# Side-chain replacements in a minibinder against a DUF4224 protein

The surface covered by the binder consisted of a short stretch of helix and the loop that follows it, on a DUF4224 domain-containing protein from Alcaligenaceae. The helix presented a leucine and two alanines among charged side chains, and the loop presented two prolines, a glutamate and two arginines.

Target sequence: MPETSILLKRPELEELTGTKQPLRMAAWLERRHWVYEPPERRGEIPKVSRQHFEDRMSGKSTTPRRSGPRVDFFLTS

Starting sequence of the 85-residue minibinder: LSIETLLRMARRAYAEAKDFVDLAGDELSDDEAIVVASRLLIEHAERYLRNPDGKDARDELEFIRELAEQLDELREKVRRRRAAQ

Computed backbone of the complex, before any changes:
């Protein structure tokens, strides 16, 4: 049974960014204002959600973190 | 090399590359990678120094070493490119 990753896989990031080096992948994403999480350990690639990738490629993408709820919103009861 | 030495190197590399990236705007992919590598090295080196005996310290050192190696390679590449101009 095939499983669809919630994060882009390495070959997908390589195709998107044009590089195999994780630090260059991250630089490519950052310059183009993609939402990503940087590598946290040796050998990790940047983390880009599949949903964000699909949104950007369709032209519907927004920057969720800038329009998302703030921490004080989550603290209200 | 000590963590403090690597931290000083990364802060210097970050400052130098960031200035170029902010001024140039476009075709500086190696300098952009230096900015990312330096920022990560600084973050993880500072994290290690705050808790060098923590359960994640070994993984932090491994990542710090990888970042330092890649940062050295990028800086050498930029140095060669500028010398050829």
């Amino acid at each position: 049974m095939p499983e669809t990753s919630i994060l882009l896989k390495r070959p997908e990031l390589e195709e998107l960014t044009g590089t195999k080096q994780p630090l260059r992948m991250a630089a490519w994403l950052e310059r183009r204002h993609w939402v990503y999480e940087p590598p946290e350990r040796r050998g990790e690639i940047p983390k880009v959600s599949r949903q964000h990738f699909e949104d950007r490629m369709s032209g519907k993408s927004t920057t969720p973190r800038r329009s998302g709820p703030r921490v004080d919103f989550f603290l209200t009861s | 090399l000590s963590i403090e030495t690597l931290l000083r190197m990364a802060r210097r590399a970050y400052a130098e590359a960031k200035d170029f990236v902010d001024l140039a705007g476009d075709e500086l992919s190696d300098d952009e990678a230096i900015v990312v590598a330096s920022r990560l090295l600084i973050e993880h080196a500072e994290r290690y120094l705050r808790n060098p005996d923590g359960k994640d310290a070994r993984d932090e050192l491994e990542f710090i070493r990888e970042l330092a190696e890649q940062l050295d390679e990028l800086r050498e590449k930029v140095r060669r490119r500028r010398a050829a101009q």

The binder met this surface with its second and third helices. Each candidate carried one replacement and was compared with the incumbent, the best design up to that point. Structures and outcomes alike were computed rather than measured, each effect coming from a comparison of predicted interfaces.

## Leu74→Lys

Predicted affinity after Leu74→Lys stood below that of the incumbent. Leu74, in binder helix 3, had only grazed the target's Arg24, and with lysine there the binder could not be placed reliably. A positive charge beside that arginine may have been repelled, or the leucine may have supported the binder's own fold.

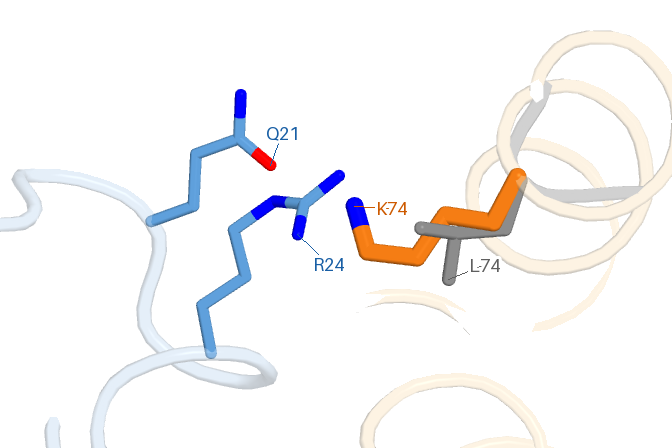
Leu74→Lys near target Gln21 and Arg24, with the old side chain in gray, the new one in orange and target residues in blue. In every panel, a dashed line is a polar contact in that particular model; the text follows the consensus of the predictions, so the two can differ.

## Phe63→Tyr

When Phe63→Tyr was put into the binder, modelled affinity held about steady. Phe63, in helix 3, lay against the target loop from Pro39 through Arg42. Tyrosine preserved that packing and added a hydrogen bond to the backbone of target Pro39. The shared aromatic ring seemed to matter more than the added hydroxyl, and the incumbent kept phenylalanine.

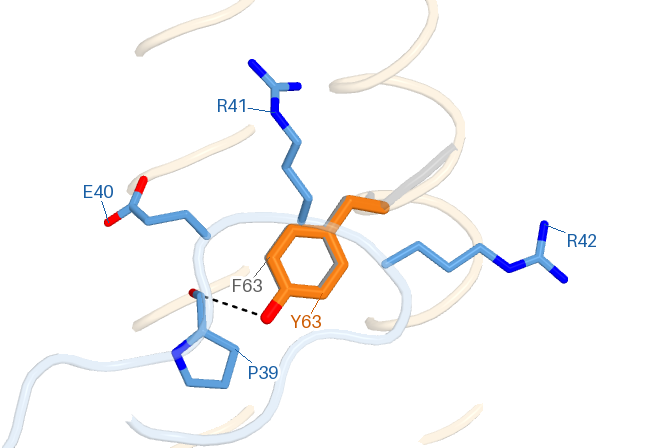
Phe63→Tyr with target Pro39, Glu40, Arg41 and Arg42.

## Glu66→Gln

Following Glu66→Gln, the complex showed essentially unchanged predicted binding. Glu66, in helix 3, had rested against target Arg42 and formed a salt bridge with it. Glutamine kept the packing, gave up the charge pair and hydrogen-bonded to the backbone of target Gly43. The bridge from binder Asp26 to target Arg31 also disappeared. Either these bridges contributed little or the new bond offset their loss. The replacement was not retained.

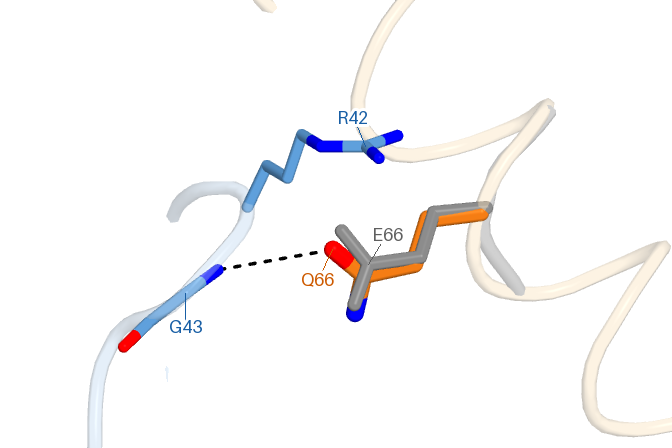
Glu66→Gln with target Arg42 and Gly43.

## Val36→Leu

Computed affinity after Val36→Leu stood roughly level with that of the incumbent, which stayed in place. From helix 2, both side chains covered target Ala26 and Ala27, suggesting room for a slightly larger aliphatic group. Salt bridges from binder Asp26 to target Arg31 and from binder Glu66 to target Arg42 were lost at no evident net cost.

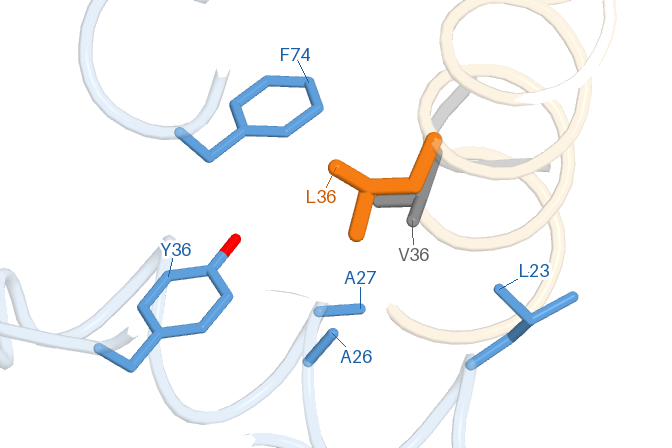
Val36→Leu with target Leu23, Ala26, Ala27, Tyr36 and Phe74.

## Arg39→Leu

With Arg39→Leu in the binder, expected affinity fell. Arg39, in helix 2, had formed a salt bridge with target Glu30, and the candidate had no dependable bound arrangement. Leucine has neither the charge nor the reach of arginine, so loss of that pairing was a plausible cause.

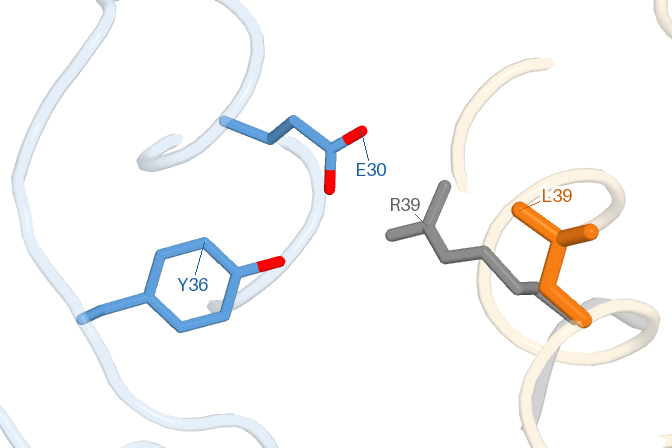
Arg39→Leu with target Glu30 and Tyr36.

## Val36→Asp

Following Val36→Asp, predicted binding was severely impaired. Valine had covered the methyl groups of target Ala26 and Ala27, whereas aspartate left the binder's position uncertain. A carboxylate there would probably have had to shed water without gaining a polar partner, while also approaching the negative charge of target Glu30.

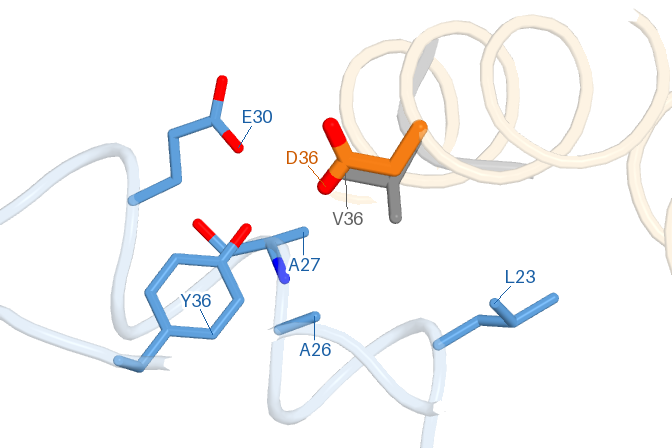
Val36→Asp with target Leu23, Ala26, Ala27, Glu30 and Tyr36.

## Phe63→Ile

Modelled affinity after Phe63→Ile stood far below that of the incumbent. The phenyl ring had spanned target Pro39 through Arg42, and no convincing complex emerged without it. Isoleucine is also hydrophobic, but it is shorter and branches near the backbone, so the loop appeared to need a broad, flat partner.

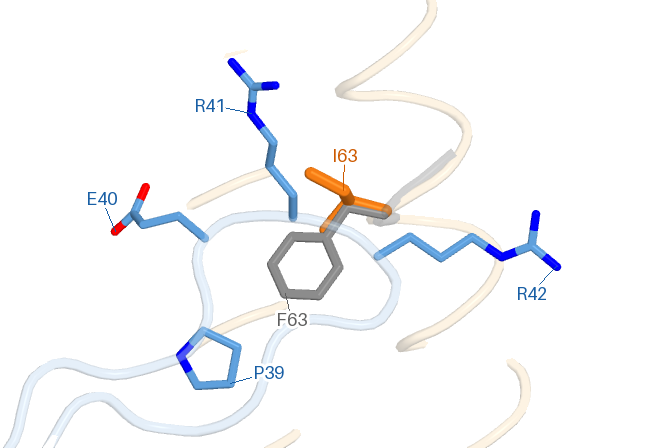
Phe63→Ile beside the target loop from Pro39 to Arg42.

## Glu32→Met

When Glu32→Met was introduced, predicted affinity rose sharply. Glu32, in helix 2, had engaged only target Arg31, through packing and a salt bridge. Methionine surrendered the charge pair but lay against Ala27, Glu30 and Arg31 of the target helix.

Glutamate and arginine carry their charges on nonpolar stems, which can join a neighboring alanine to form a hydrophobic patch. The flexible methionine probably gained more by covering this patch than the salt bridge had supplied. This candidate became the incumbent, and Met32 was carried forward.

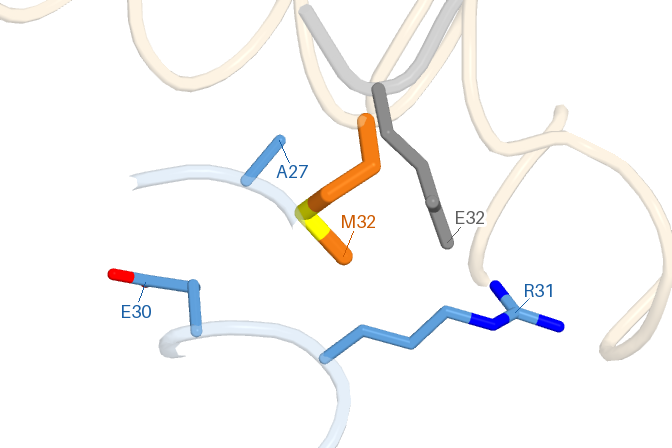
Glu32→Met with target Ala27, Glu30 and Arg31.

## Phe63→His

Following Phe63→His, the complex showed much poorer computed binding than the new incumbent. Phenylalanine's packing along target Pro39 through Arg42 gave way to an uncertain placement of the binder. Histidine is flat and aromatic but smaller and more polar, which suggested that a ring alone was insufficient.

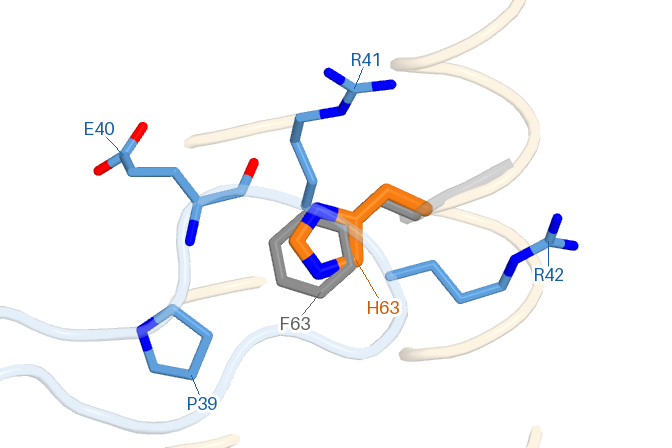
Phe63→His with target Pro39, Glu40, Arg41 and Arg42.

## Leu40→Ile

Predicted affinity after Leu40→Ile stood far below that of the incumbent. Both isomers reached from helix 2 to target Pro38, and binder Arg39 even gained a hydrogen bond to target Tyr36. The contacts therefore did not explain the loss, although branching closer to the backbone may have altered the fit.

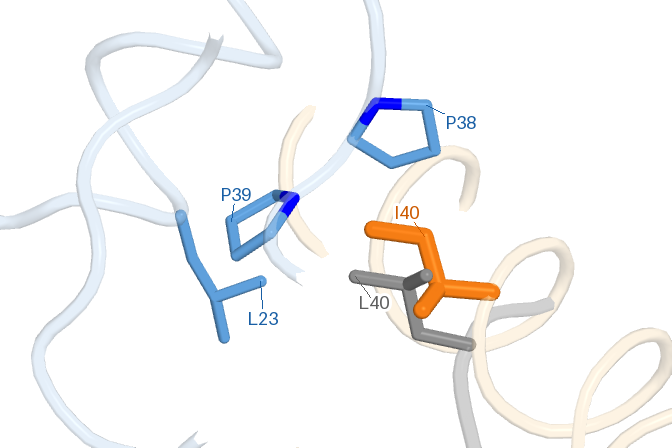
Leu40→Ile with target Leu23, Pro38 and Pro39.

## Leu67→Tyr

When Leu67→Tyr was put into the binder, modelled affinity fell steeply. Leu67, in helix 3, had made a nonpolar contact with target Leu23, and the candidate could not be positioned with confidence. The long, rigid tyrosine may have crowded the site or buried its hydroxyl without a partner.

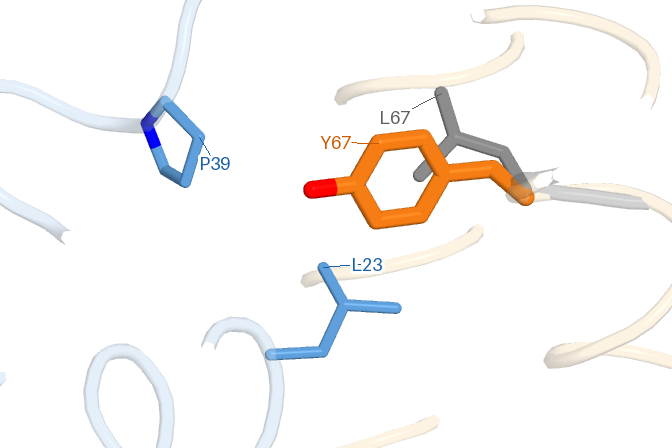
Leu67→Tyr with target Leu23 and Pro39.

## Phe63→Val

Following Phe63→Val, expected binding was greatly weakened. No reliable arrangement replaced the ring's contact with target Pro39 through Arg42, a stretch that valine was presumably too small to cover. Taken with tyrosine, isoleucine and histidine, this result pointed to a preference for a six-membered aromatic ring.

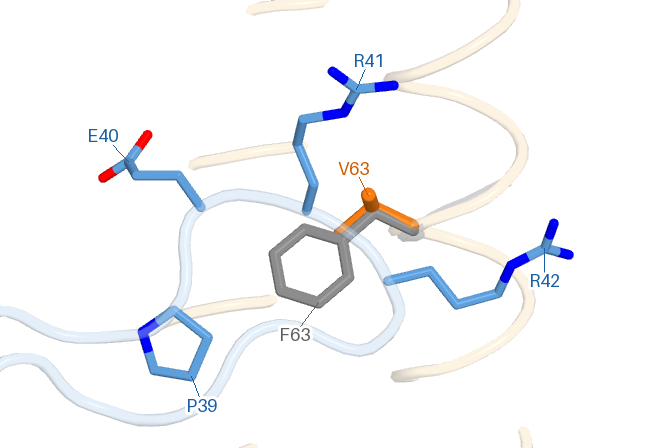
Phe63→Val beside target residues Pro39 to Arg42.

## Asp59→Ser

Computed affinity after Asp59→Ser stood about level with that of the incumbent. Asp59, in helix 3, had formed a salt bridge with target Arg41, which serine scarcely reached. The bridge apparently added little, as often happens when water competes for both charges. With no gain, aspartate remained.

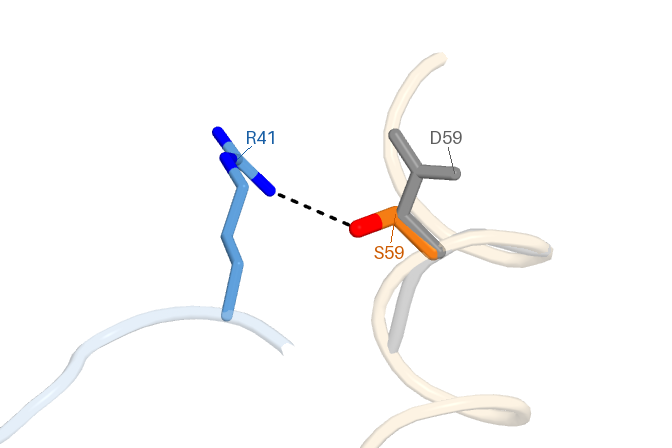
Asp59→Ser with target Arg41.

## Val36→Trp

With Val36→Trp in the binder, predicted affinity dropped heavily. Valine had fitted against target Ala26 and Ala27, but tryptophan yielded no trustworthy complex. Its double ring was probably too bulky for the space between the helices. Since leucine had been tolerated and aspartate had not, the position appeared to require both modest size and nonpolar character.

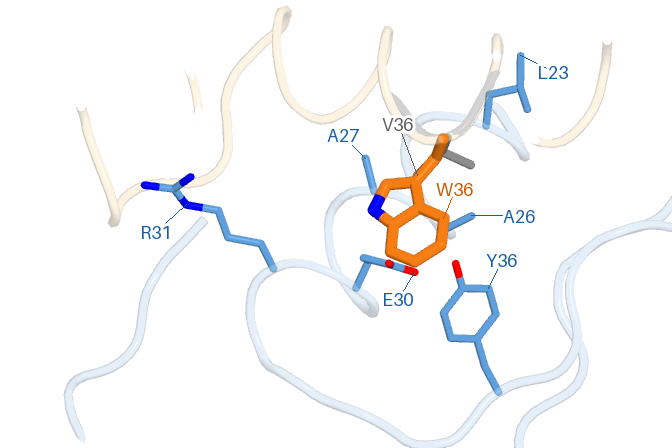
Val36→Trp with target Leu23, Ala26, Ala27, Glu30, Arg31 and Tyr36.

## Ala33→Thr

Following Ala33→Thr, the complex showed improved predicted binding. Ala33, in helix 2, had made only glancing contact with target Ala27. Threonine instead settled against target Leu23, while binder Ala37 lost its contact with that leucine. The larger side chain may have covered Leu23 more effectively than Ala37 had. This candidate, carrying Glu32→Met/Ala33→Thr, became the incumbent.

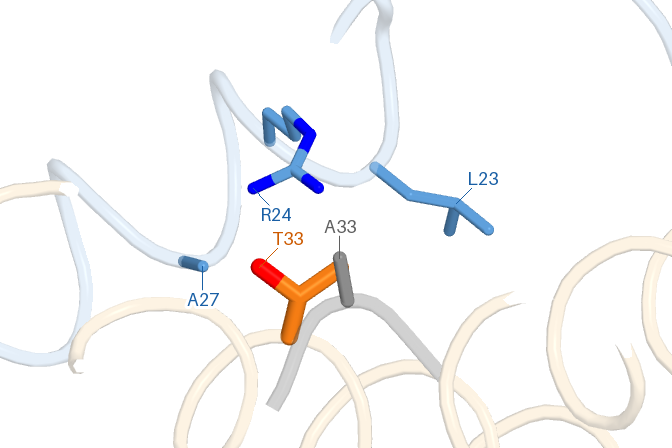
Ala33→Thr with target Leu23, Arg24 and Ala27.

## Glu43→Pro

When Glu43→Pro was introduced, modelled affinity fell sharply. Glu43, in helix 2, had sat close to the like charge of target Glu40. Proline made no persistent target contact, and binder Ala37 regained its packing against target Leu23. Removing a repulsion might have helped, but proline lacks the amide hydrogen needed for helical hydrogen bonding and probably disturbed a helix that carried much of the interface.

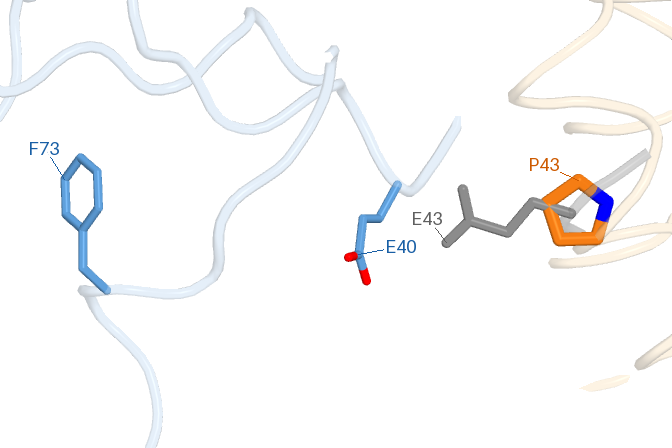
Glu43→Pro with target Glu40 and Phe73.

## Glu62→Asp

Expected affinity after Glu62→Asp stood roughly level with that of the incumbent. In the incumbent, Glu62 of helix 3 formed a salt bridge with target Arg42, whereas aspartate, one methylene shorter, only brushed it. This charge pair also seemed dispensable, and the replacement was not adopted.

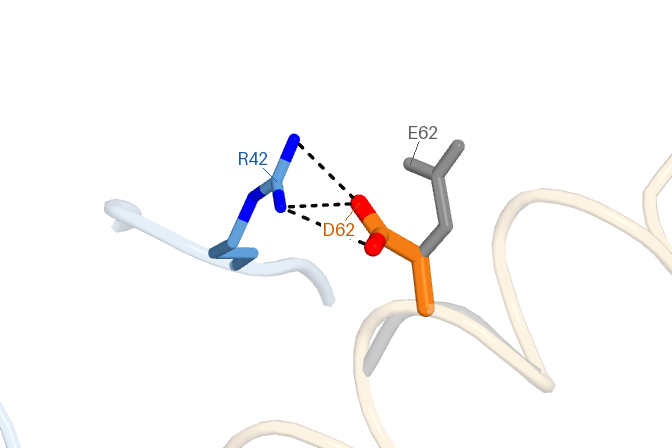
Glu62→Asp with target Arg42.

## The final design: Glu32→Met/Ala33→Thr

The best design combined two adjacent replacements in helix 2. Its interface was modelled with confidence, and its predicted binding was far better than that of the starting design.

Final sequence: LSIETLLRMARRAYAEAKDFVDLAGDELSDDMTIVVASRLLIEHAERYLRNPDGKDARDELEFIRELAEQLDELREKVRRRRAAQ

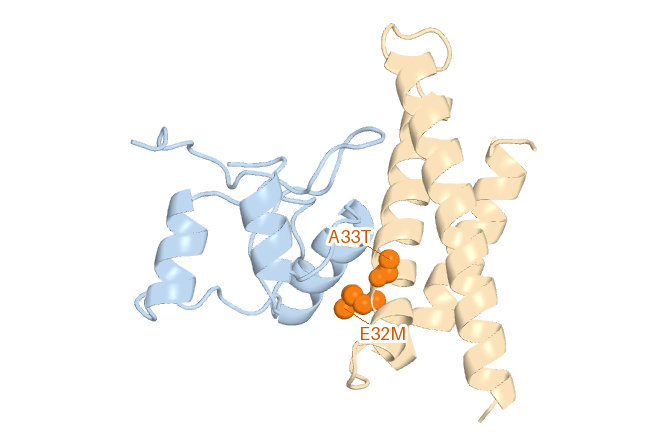
The whole final complex, with the target in pale blue, the binder in pale orange and the Met32 and Thr33 side chains as orange spheres.

## What the target wanted from a binder

The predictions favored close packing over the target helix. Binder Met32 covered target Ala27, Glu30 and Arg31, binder Thr33 and Leu67 met target Leu23, and valine or leucine at binder position 36 suited the target's paired alanines. Along the target loop, they favored leucine at binder position 40 against Pro38, and phenylalanine or tyrosine at binder position 63 across Pro39 through Arg42.

Among the charged binder residues, the predictions supported keeping Arg39 opposite target Glu30, whereas positions 59, 62 and 66 each tolerated the loss of a salt bridge. The bridges from binder Asp30 to target Arg24 and from binder Arg47 to target Glu40 persisted but were never tested.

The binder replacements to avoid, on the same computed evidence, were aspartate or a bulky ring at 36, smaller side chains at 63, isoleucine at 40, tyrosine at 67, lysine at 74 and proline within the helix at 43.